Mutations in a minibinder against HisF

The target is the bacterial imidazole glycerol phosphate synthase subunit HisF.

Target sequence: MVVAIDAKKNPGNNSWQVYTHGGRKPIDLDAIDWAKKVEQLGAGEILLTSMDSDGTKDGYDISLNAKVSEAINIPVIASGGAGKLEHMAEVLKKGKADAVLAASIFHFGEYTVSDVKNYLGSAGLPVRPA

Starting binder sequence: MSRRSRRGGRFEYGDIFVSYFHPEKGLVLDLTFELYAQEYNEEERKELERIKKQIEKESKGMSKKEIIVLVLEYMRAFMRRVDERR

Predicted complex (target, then binder):
């Protein structure tokens, strides 16, 4: 079972608050603690979305993904912030994510499917050539 | 040609998930499933088409996040079924 965690960075420290209902309802839970808890409850994978990065096209939240990935043993699917192909490589490498979800990178004809596959393959990621 | 996880069907080997959003249409399942279909044989592609149609039906009224999770759940189950047949 894929469990989605939406996380928003707290002001003034290096922690993230959990949100539910598609990012509409704050929950008084630390995102790293919640990732550990859902793993204990039997989650198979985490879809981890940075609310701060989502829609910005400025890149994934590397710190959030790294801290969650370091804290748990189940796969992390990084989500939120992909605006160019380098962002995917960064979160898989530095963010220690196991997979990525990208949405906006395909908007408005910025990239074709082939462009994405060729780049990720050249960066050493296990994708099928276009 | 089936696709398999190196570690038994999980997302652990850098699988790339894609969601294509059109500015006027939102999530475009056709393009999303075209990407997945490139990895599979004719019978598997027919199964993917059935999955896409089922998601279109189930996703009415769902939020963007809910649809993305639904796609991931169906694809995980599909990948496992393909692995089991090989």
């Amino acid at each position: 079972m894929v469990v989605a965690i939406d996380a928003k960075k707290n002001p003034g420290n290096n922690s993230w608050q959990v949100y539910t209902h598609g990012g509409r309802k704050p929950i008084d839970l630390d995102a790293i603690d919640w990732a550990k808890k859902v793993e204990q409850l039997g989650a198979g994978e985490i879809l981890l979305t940075s609310m701060d990065s989502d829609g910005t096209k400025d890149g994934y939240d590397i710190s959030l993904n790294a801290k969650v990935s370091e804290a748990i043993n189940i796969p992390v699917i990084a989500s939120g912030g992909a605006g160019k192909l380098e962002h995917m490589a960064e979160v898989l490498k530095k963010g220690k994510a196991d997979a990525v979800l990208a949405a906006s990178i395909f908007h408005f004809g910025e990239y074709t499917v082939s462009d994405v596959k060729n780049y990720l393959g050249s960066a050493g990621l296990p994708v099928r050539p276009a | 040609m089936s696709r398999r996880s190196r570690r038994g069907g999980r997302f652990e080997y850098g699988d790339i998930f894609v969601s294509y959003f059109h500015p006027e249409k939102g999530l475009v399942l056709d393009l999303t499933f075209e990407l997945y279909a490139q990895e599979y044989n004719e019978e598997e592609r027919k199964e993917l088409e059935r999955i896409k149609k089922q998601i279109e039906k189930e996703s009415k009224g769902m939020s963007k996040k809910e649809i993305i999770v639904l796609v991931l759940e169906y694809m995980r189950a599909f990948m496992r079924r393909v692995d089991e047949r090989r």

All structures and binding outcomes here are computed predictions, not measurements.

(1) The complex bearing the loop mutation S19P is predicted to be about as tight as the starting one. Neither binder can be placed reliably on the target, so contacts offer no explanation. The starting design remains the incumbent, the best so far.

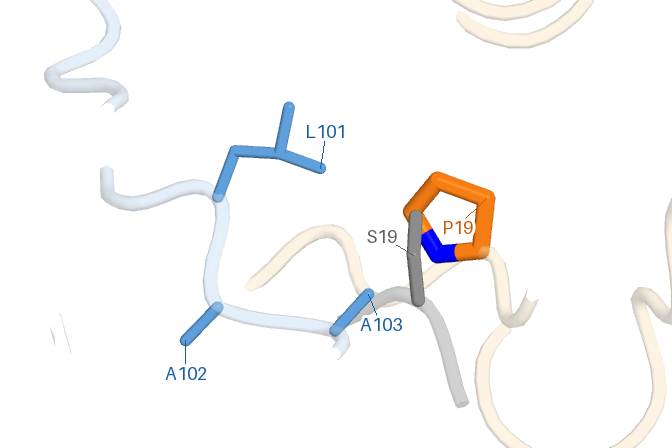
S19P near target Leu101, Ala102 and Ala103, with the old side chain gray, the new one orange and target residues blue. Each close-up shows one of several predicted models, with close polar atoms joined by dashes; some don't hold up in repeat predictions, and the text doesn't count them.

(2) With G14A, in the loop before the first strand, the binder is predicted to bind far more readily. A defined pose emerges, with Ala14 against target Leu92 and its backbone hydrogen-bonded to that of target Pro126. The methyl group plausibly adds nonpolar contact while restraining a flexible backbone. This mutant becomes the incumbent.

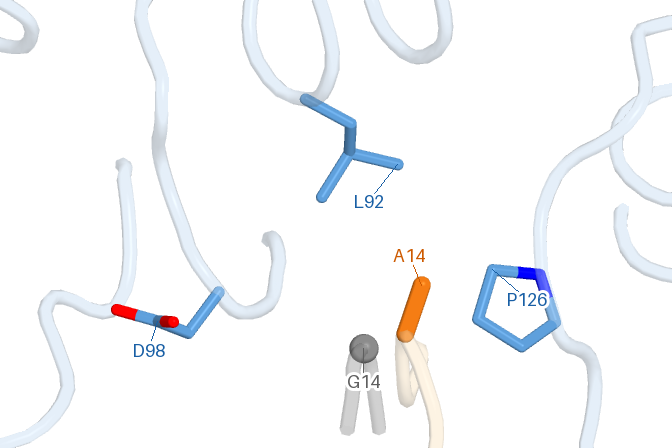
G14A near target Leu92, Asp98 and Pro126.

(3) Once L72F is made in the third helix, the modelled interaction is undermined. Leucine touches target Val2 and Leu47; phenylalanine keeps Val2 but trades Leu47 for Ile77, which binder Phe17 stops touching. The ring may crowd its neighbor. Leu72 stays.

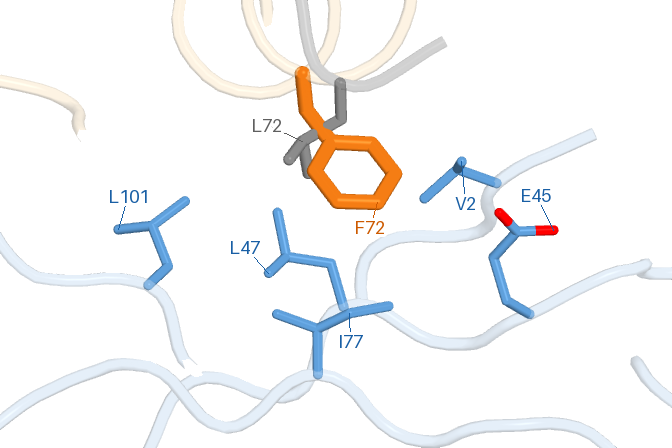
L72F among target Val2, Leu47, Ile77 and Leu101.

(4) The complex bearing V28D and E73N is predicted to be tighter than the incumbent's. Loop position 28 has no lasting target contact in either form. In the third helix, Asn73, like glutamate, rests on target Val2 and hydrogen-bonds to its backbone, while binder Arg10 and Phe11 lose contacts. These changes do not explain the gain. Both mutations are carried forward.

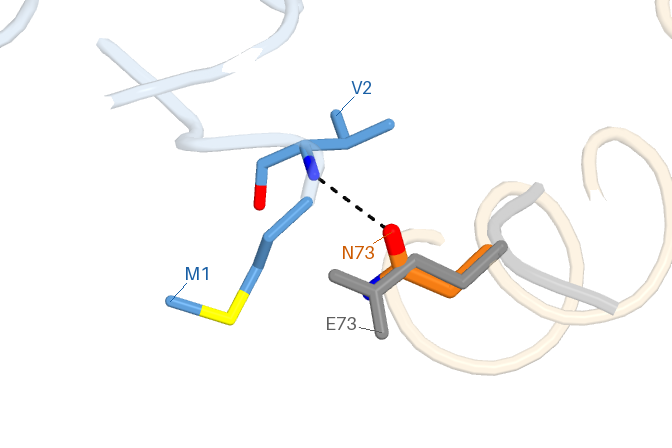
E73N beside target Met1 and Val2.

(5) Carrying F17R and L72A, the binder is expected to bind far less readily. On the strand, Arg17 keeps the backbone pairing and gains a salt bridge to target Glu45, but loses target Ala99. Ala72 no longer reaches target Leu47. Poorer hydrophobic packing probably outweighs the new ion pair, though the mutations' shares are unresolved. Neither is kept.

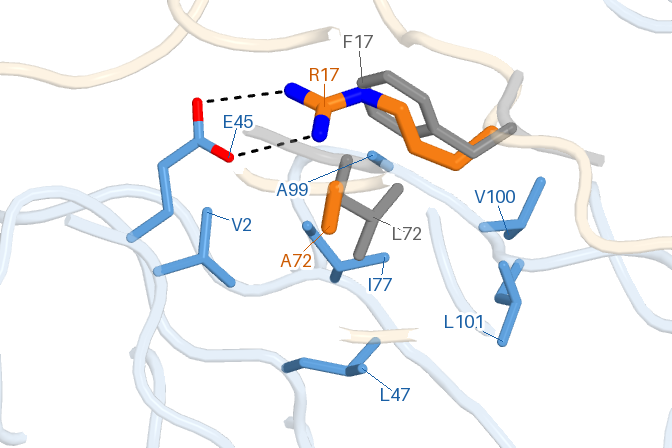
F17R and L72A among target Val2, Glu45, Leu47, Ile77 and Ala99.

(6) Once Y20P and I68M are made, the predicted interaction is strengthened. Met68, in the third helix, settles against target Leu47 and Leu101, which isoleucine only grazes. Pro20 gives up most of tyrosine's contact with target His107 and its hydrogen bond to target Phe108, but neighboring binder Ser19 gains contacts with target Leu101, Ala103 and His107. Methionine's reach, a reshaped loop or both may be responsible. This mutant becomes the incumbent.

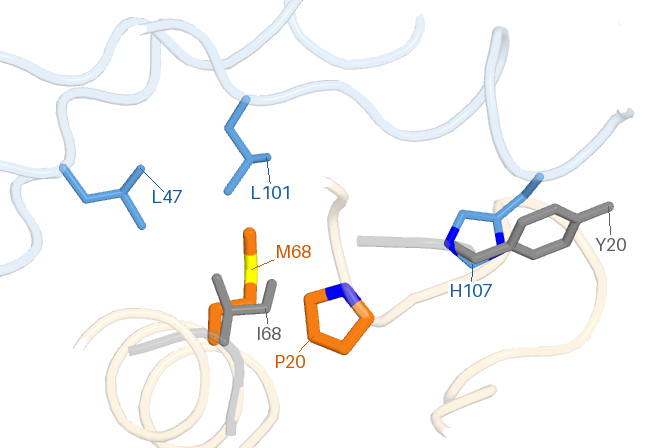
Y20P and I68M near target Leu47, Leu101 and His107, with the old binder laid onto the new pose.

(7) The complex bearing the strand mutations D15R and V18F is computed to be looser than the incumbent's. Arg15 exchanges aspartate's salt bridge to target Arg128 for one to target Glu45. Phe18 keeps target Phe106 and adds Val113. The original ion pair may be worth more, or the ring may fit poorly. Both mutations are dropped.

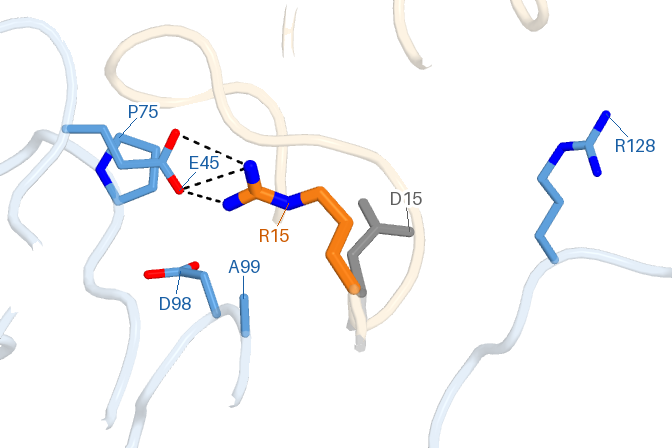
D15R near target Glu45, Asp98 and Arg128.

(8) With R3M and L35F, the binder is predicted to bind much as before. Loop position 3 makes no persistent target contact either way. In the first helix, Phe35 retains leucine's contact with target Phe106 and adds Thr112, to no evident benefit. The incumbent stands.

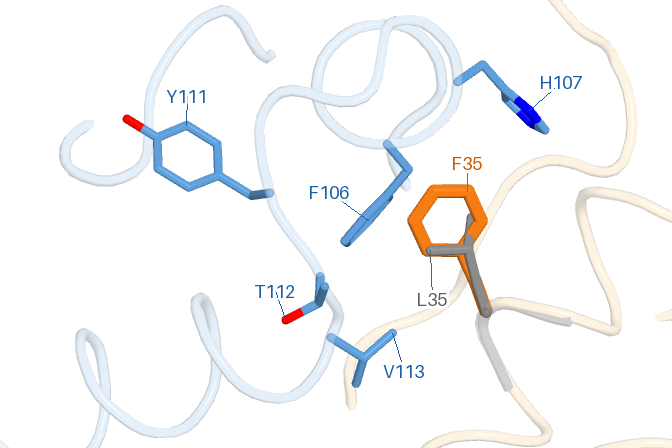
L35F near target Phe106 and Thr112.

(9) Once D15Y and D83Q are made, the modelled interaction is weakened. Both aspartates, on the strand and third helix respectively, form salt bridges with target Arg128, and neither neutral replacement does. Lost charge pairing is a likely cause, and both aspartates stay.

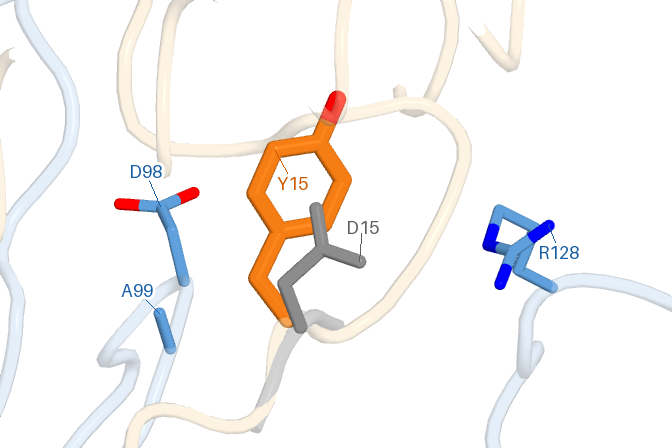
D15Y near target Asp98, Ala99 and Arg128.

(10) The complex bearing D15F alone is predicted to be looser. Phe15 keeps the backbone bond to target Val100, adds one to target Asp98 and lies against target Arg128, but cannot pair with its charge. This single mutation suggests that the carboxylate itself matters. Asp15 is retained.

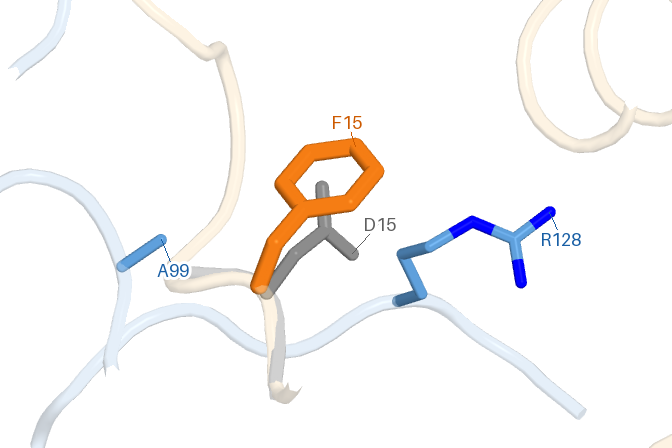
D15F beside target Ala99 and Arg128.

(11) With Q38V in the first helix, the binder is expected to bind far less readily. Glutamine only brushes target Thr112, whereas valine meets target Arg128 and Ala130. Binder Tyr36 and Ala37 gain contacts, while Ser19, Pro23 and Leu35 lose theirs with target Leu101, Ala103 and Phe106, respectively. Valine's branched side chain suits helices poorly and may shift how this one sits. Gln38 stays.

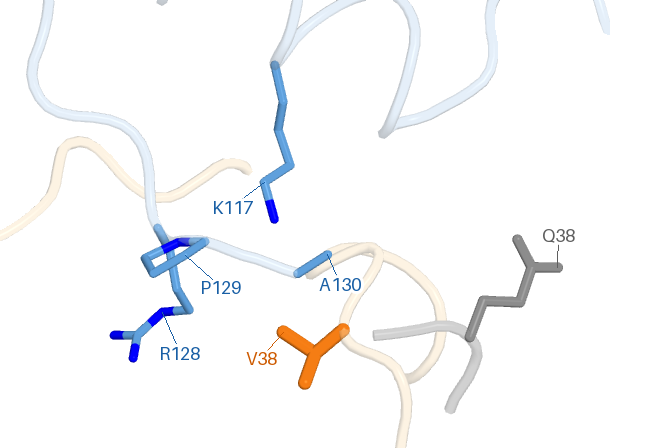
Q38V near target Arg128 and Ala130, with the old binder laid onto the new pose.

(12) Once I16V and H22G are made, the predicted interaction is roughly preserved. The smaller Val16 still lies against target Val100, Phe106 and Val116, exchanging Lys117 and Leu120 for Val113. Gly22 loses nearly all of histidine's contact with target His107 and Phe108. These strand and loop trims seem tolerable together, but are not adopted.

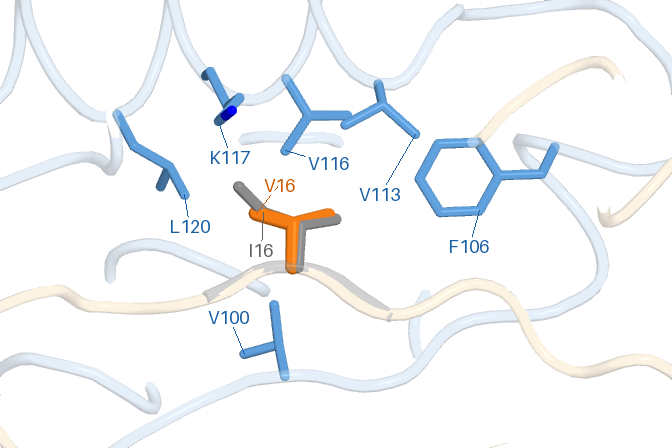
I16V among target Val100, Phe106, Val113, Val116 and Leu120.

(13) The complex bearing K65L, in the third helix, is computed to be about as tight as the incumbent's. Leucine keeps contact with target Ala4 but loses lysine's salt bridge to Asp6 and hydrogen bond to Thr49. Those polar bonds may only just repay the cost of shedding water. Lys65 stays.

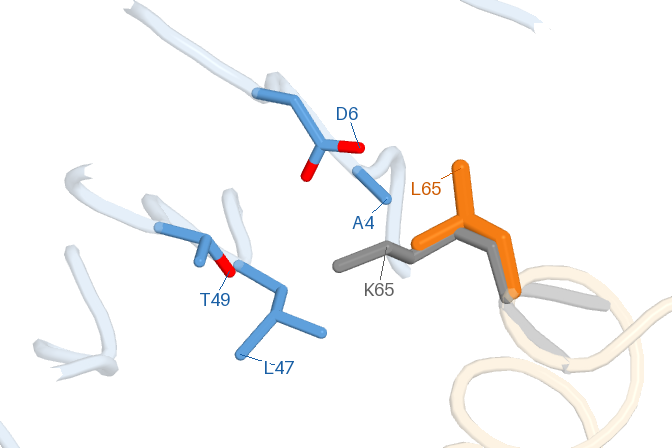
K65L near target Ala4, Asp6 and Thr49.

(14) Carrying the loop mutations F11R and R86W, the binder is predicted to bind less readily. Arg11 replaces packing against target Pro75 with a salt bridge to target Asp98, and Trp86 loses arginine's hydrogen bond to the backbone of target Ala130. Either loss could matter, and neither mutation is kept.

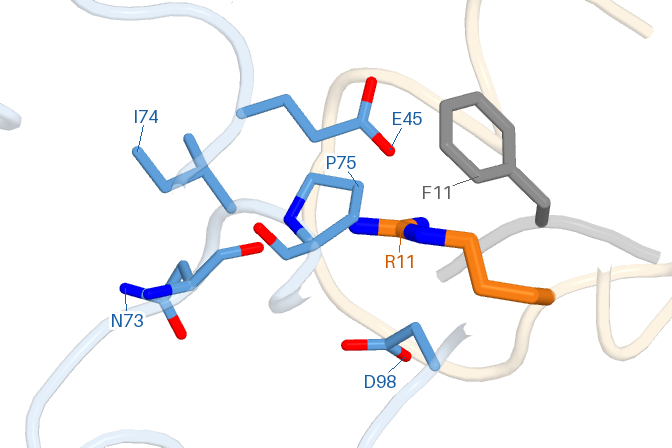
F11R near target Pro75 and Asp98.

(15) Once P20I and R86A are made, the modelled interaction is undermined. Ile20 covers target Ala103, Phe106 and His107, where proline only skims His107, but binder Ser19 and Hi​s22 lose contacts on that patch. Ala86 also forfeits the bond to target Ala130. A disturbed loop or a freed terminus could account for the result. The incumbent stands.

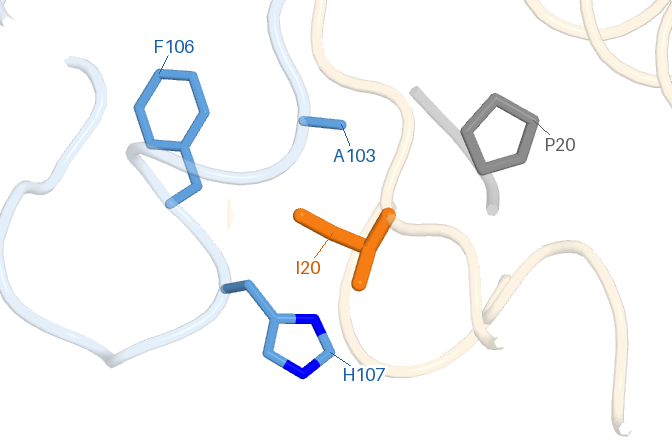
P20I near target Ala103, Phe106 and His107, with the old binder laid onto the new pose.

(16) The complex bearing I16F and V69L is predicted to be far looser. On the strand, Phe16 gains target Val113 but loses Val100 and Leu120. In the third helix, Leu69 extends beyond target Val2 to Ala4 and Leu47. Binder Glu39 also parts from target Ser114. Extra bulk at either site may keep the binder from seating, and both mutations are dropped.

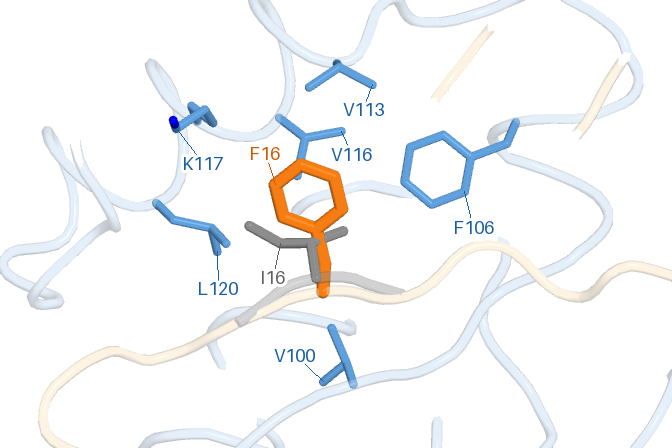
I16F among target Val100, Phe106, Val113 and Leu120.

(17) With D15L and E39R, the binder is expected to bind less readily. Leu15 loses the salt bridge to target Arg128. In the first helix, Arg39 puts a positive charge beside target Lys117, where glutamate forms an ion pair. Both changes plausibly spoil the charge match, and neither is kept.

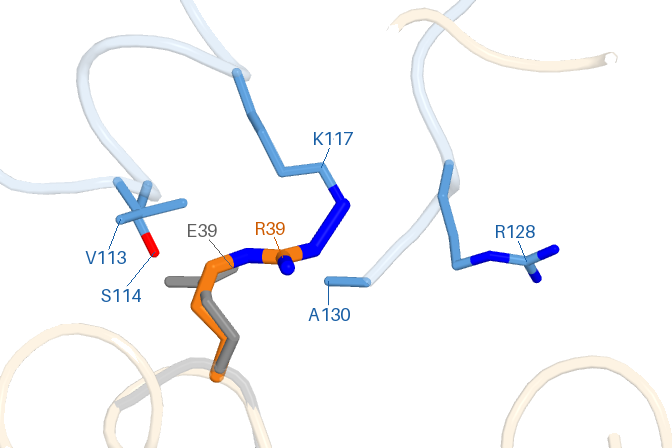
E39R near target Val113, Ser114 and Lys117.

The best design overall is mutant 6, which carries G14A, Y20P, V28D, I68M and E73N and is predicted to bind far better than the start.

Final binder sequence: MSRRSRRGGRFEYADIFVSPFHPEKGLDLDLTFELYAQEYNEEERKELERIKKQIEKESKGMSKKEIMVLVLNYMRAFMRRVDERR

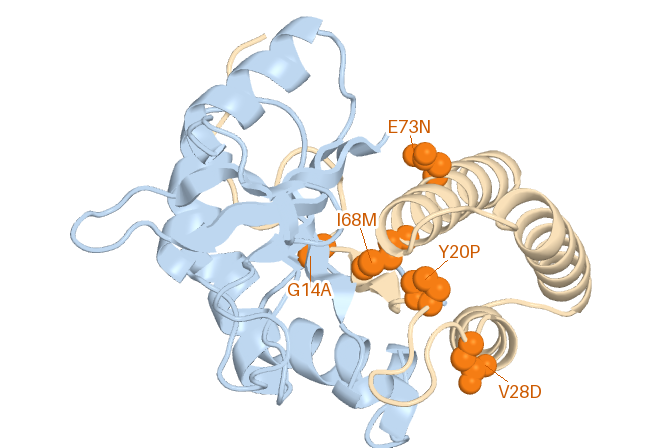
The final complex, with the target pale blue, the binder pale orange and side chains that differ from the start as orange spheres.

The predictions favor a binder whose residues 15 to 19 pair with the target backbone at Val100 and Ala102, preceded by alanine rather than glycine at 14. Hydrophobic side chains flank this pairing. Binder Ile16 and Val18 meet the patch around target Phe106, while binder Phe17, Met68, Val69 and Leu72 together cover target Val2, Leu47, Ile77 and Leu101. Acidic side chains suit the target's basic edge, with binder Asp15 and Asp83 facing Arg128 and binder Glu39 facing Lys117, although only Asp15 is tested alone.

The predictions disfavor removing the charge at binder position 15, phenylalanine at 72 and especially valine at 38. Paired mutations also caution against enlarging 16 and 69, combining arginine at 17 with alanine at 72, and replacing Arg86 along with Phe11 or Pro20. Positions 35 and 65 appear more forgiving. A new contact seems worth little when it disturbs the packing or charge pairing already in place.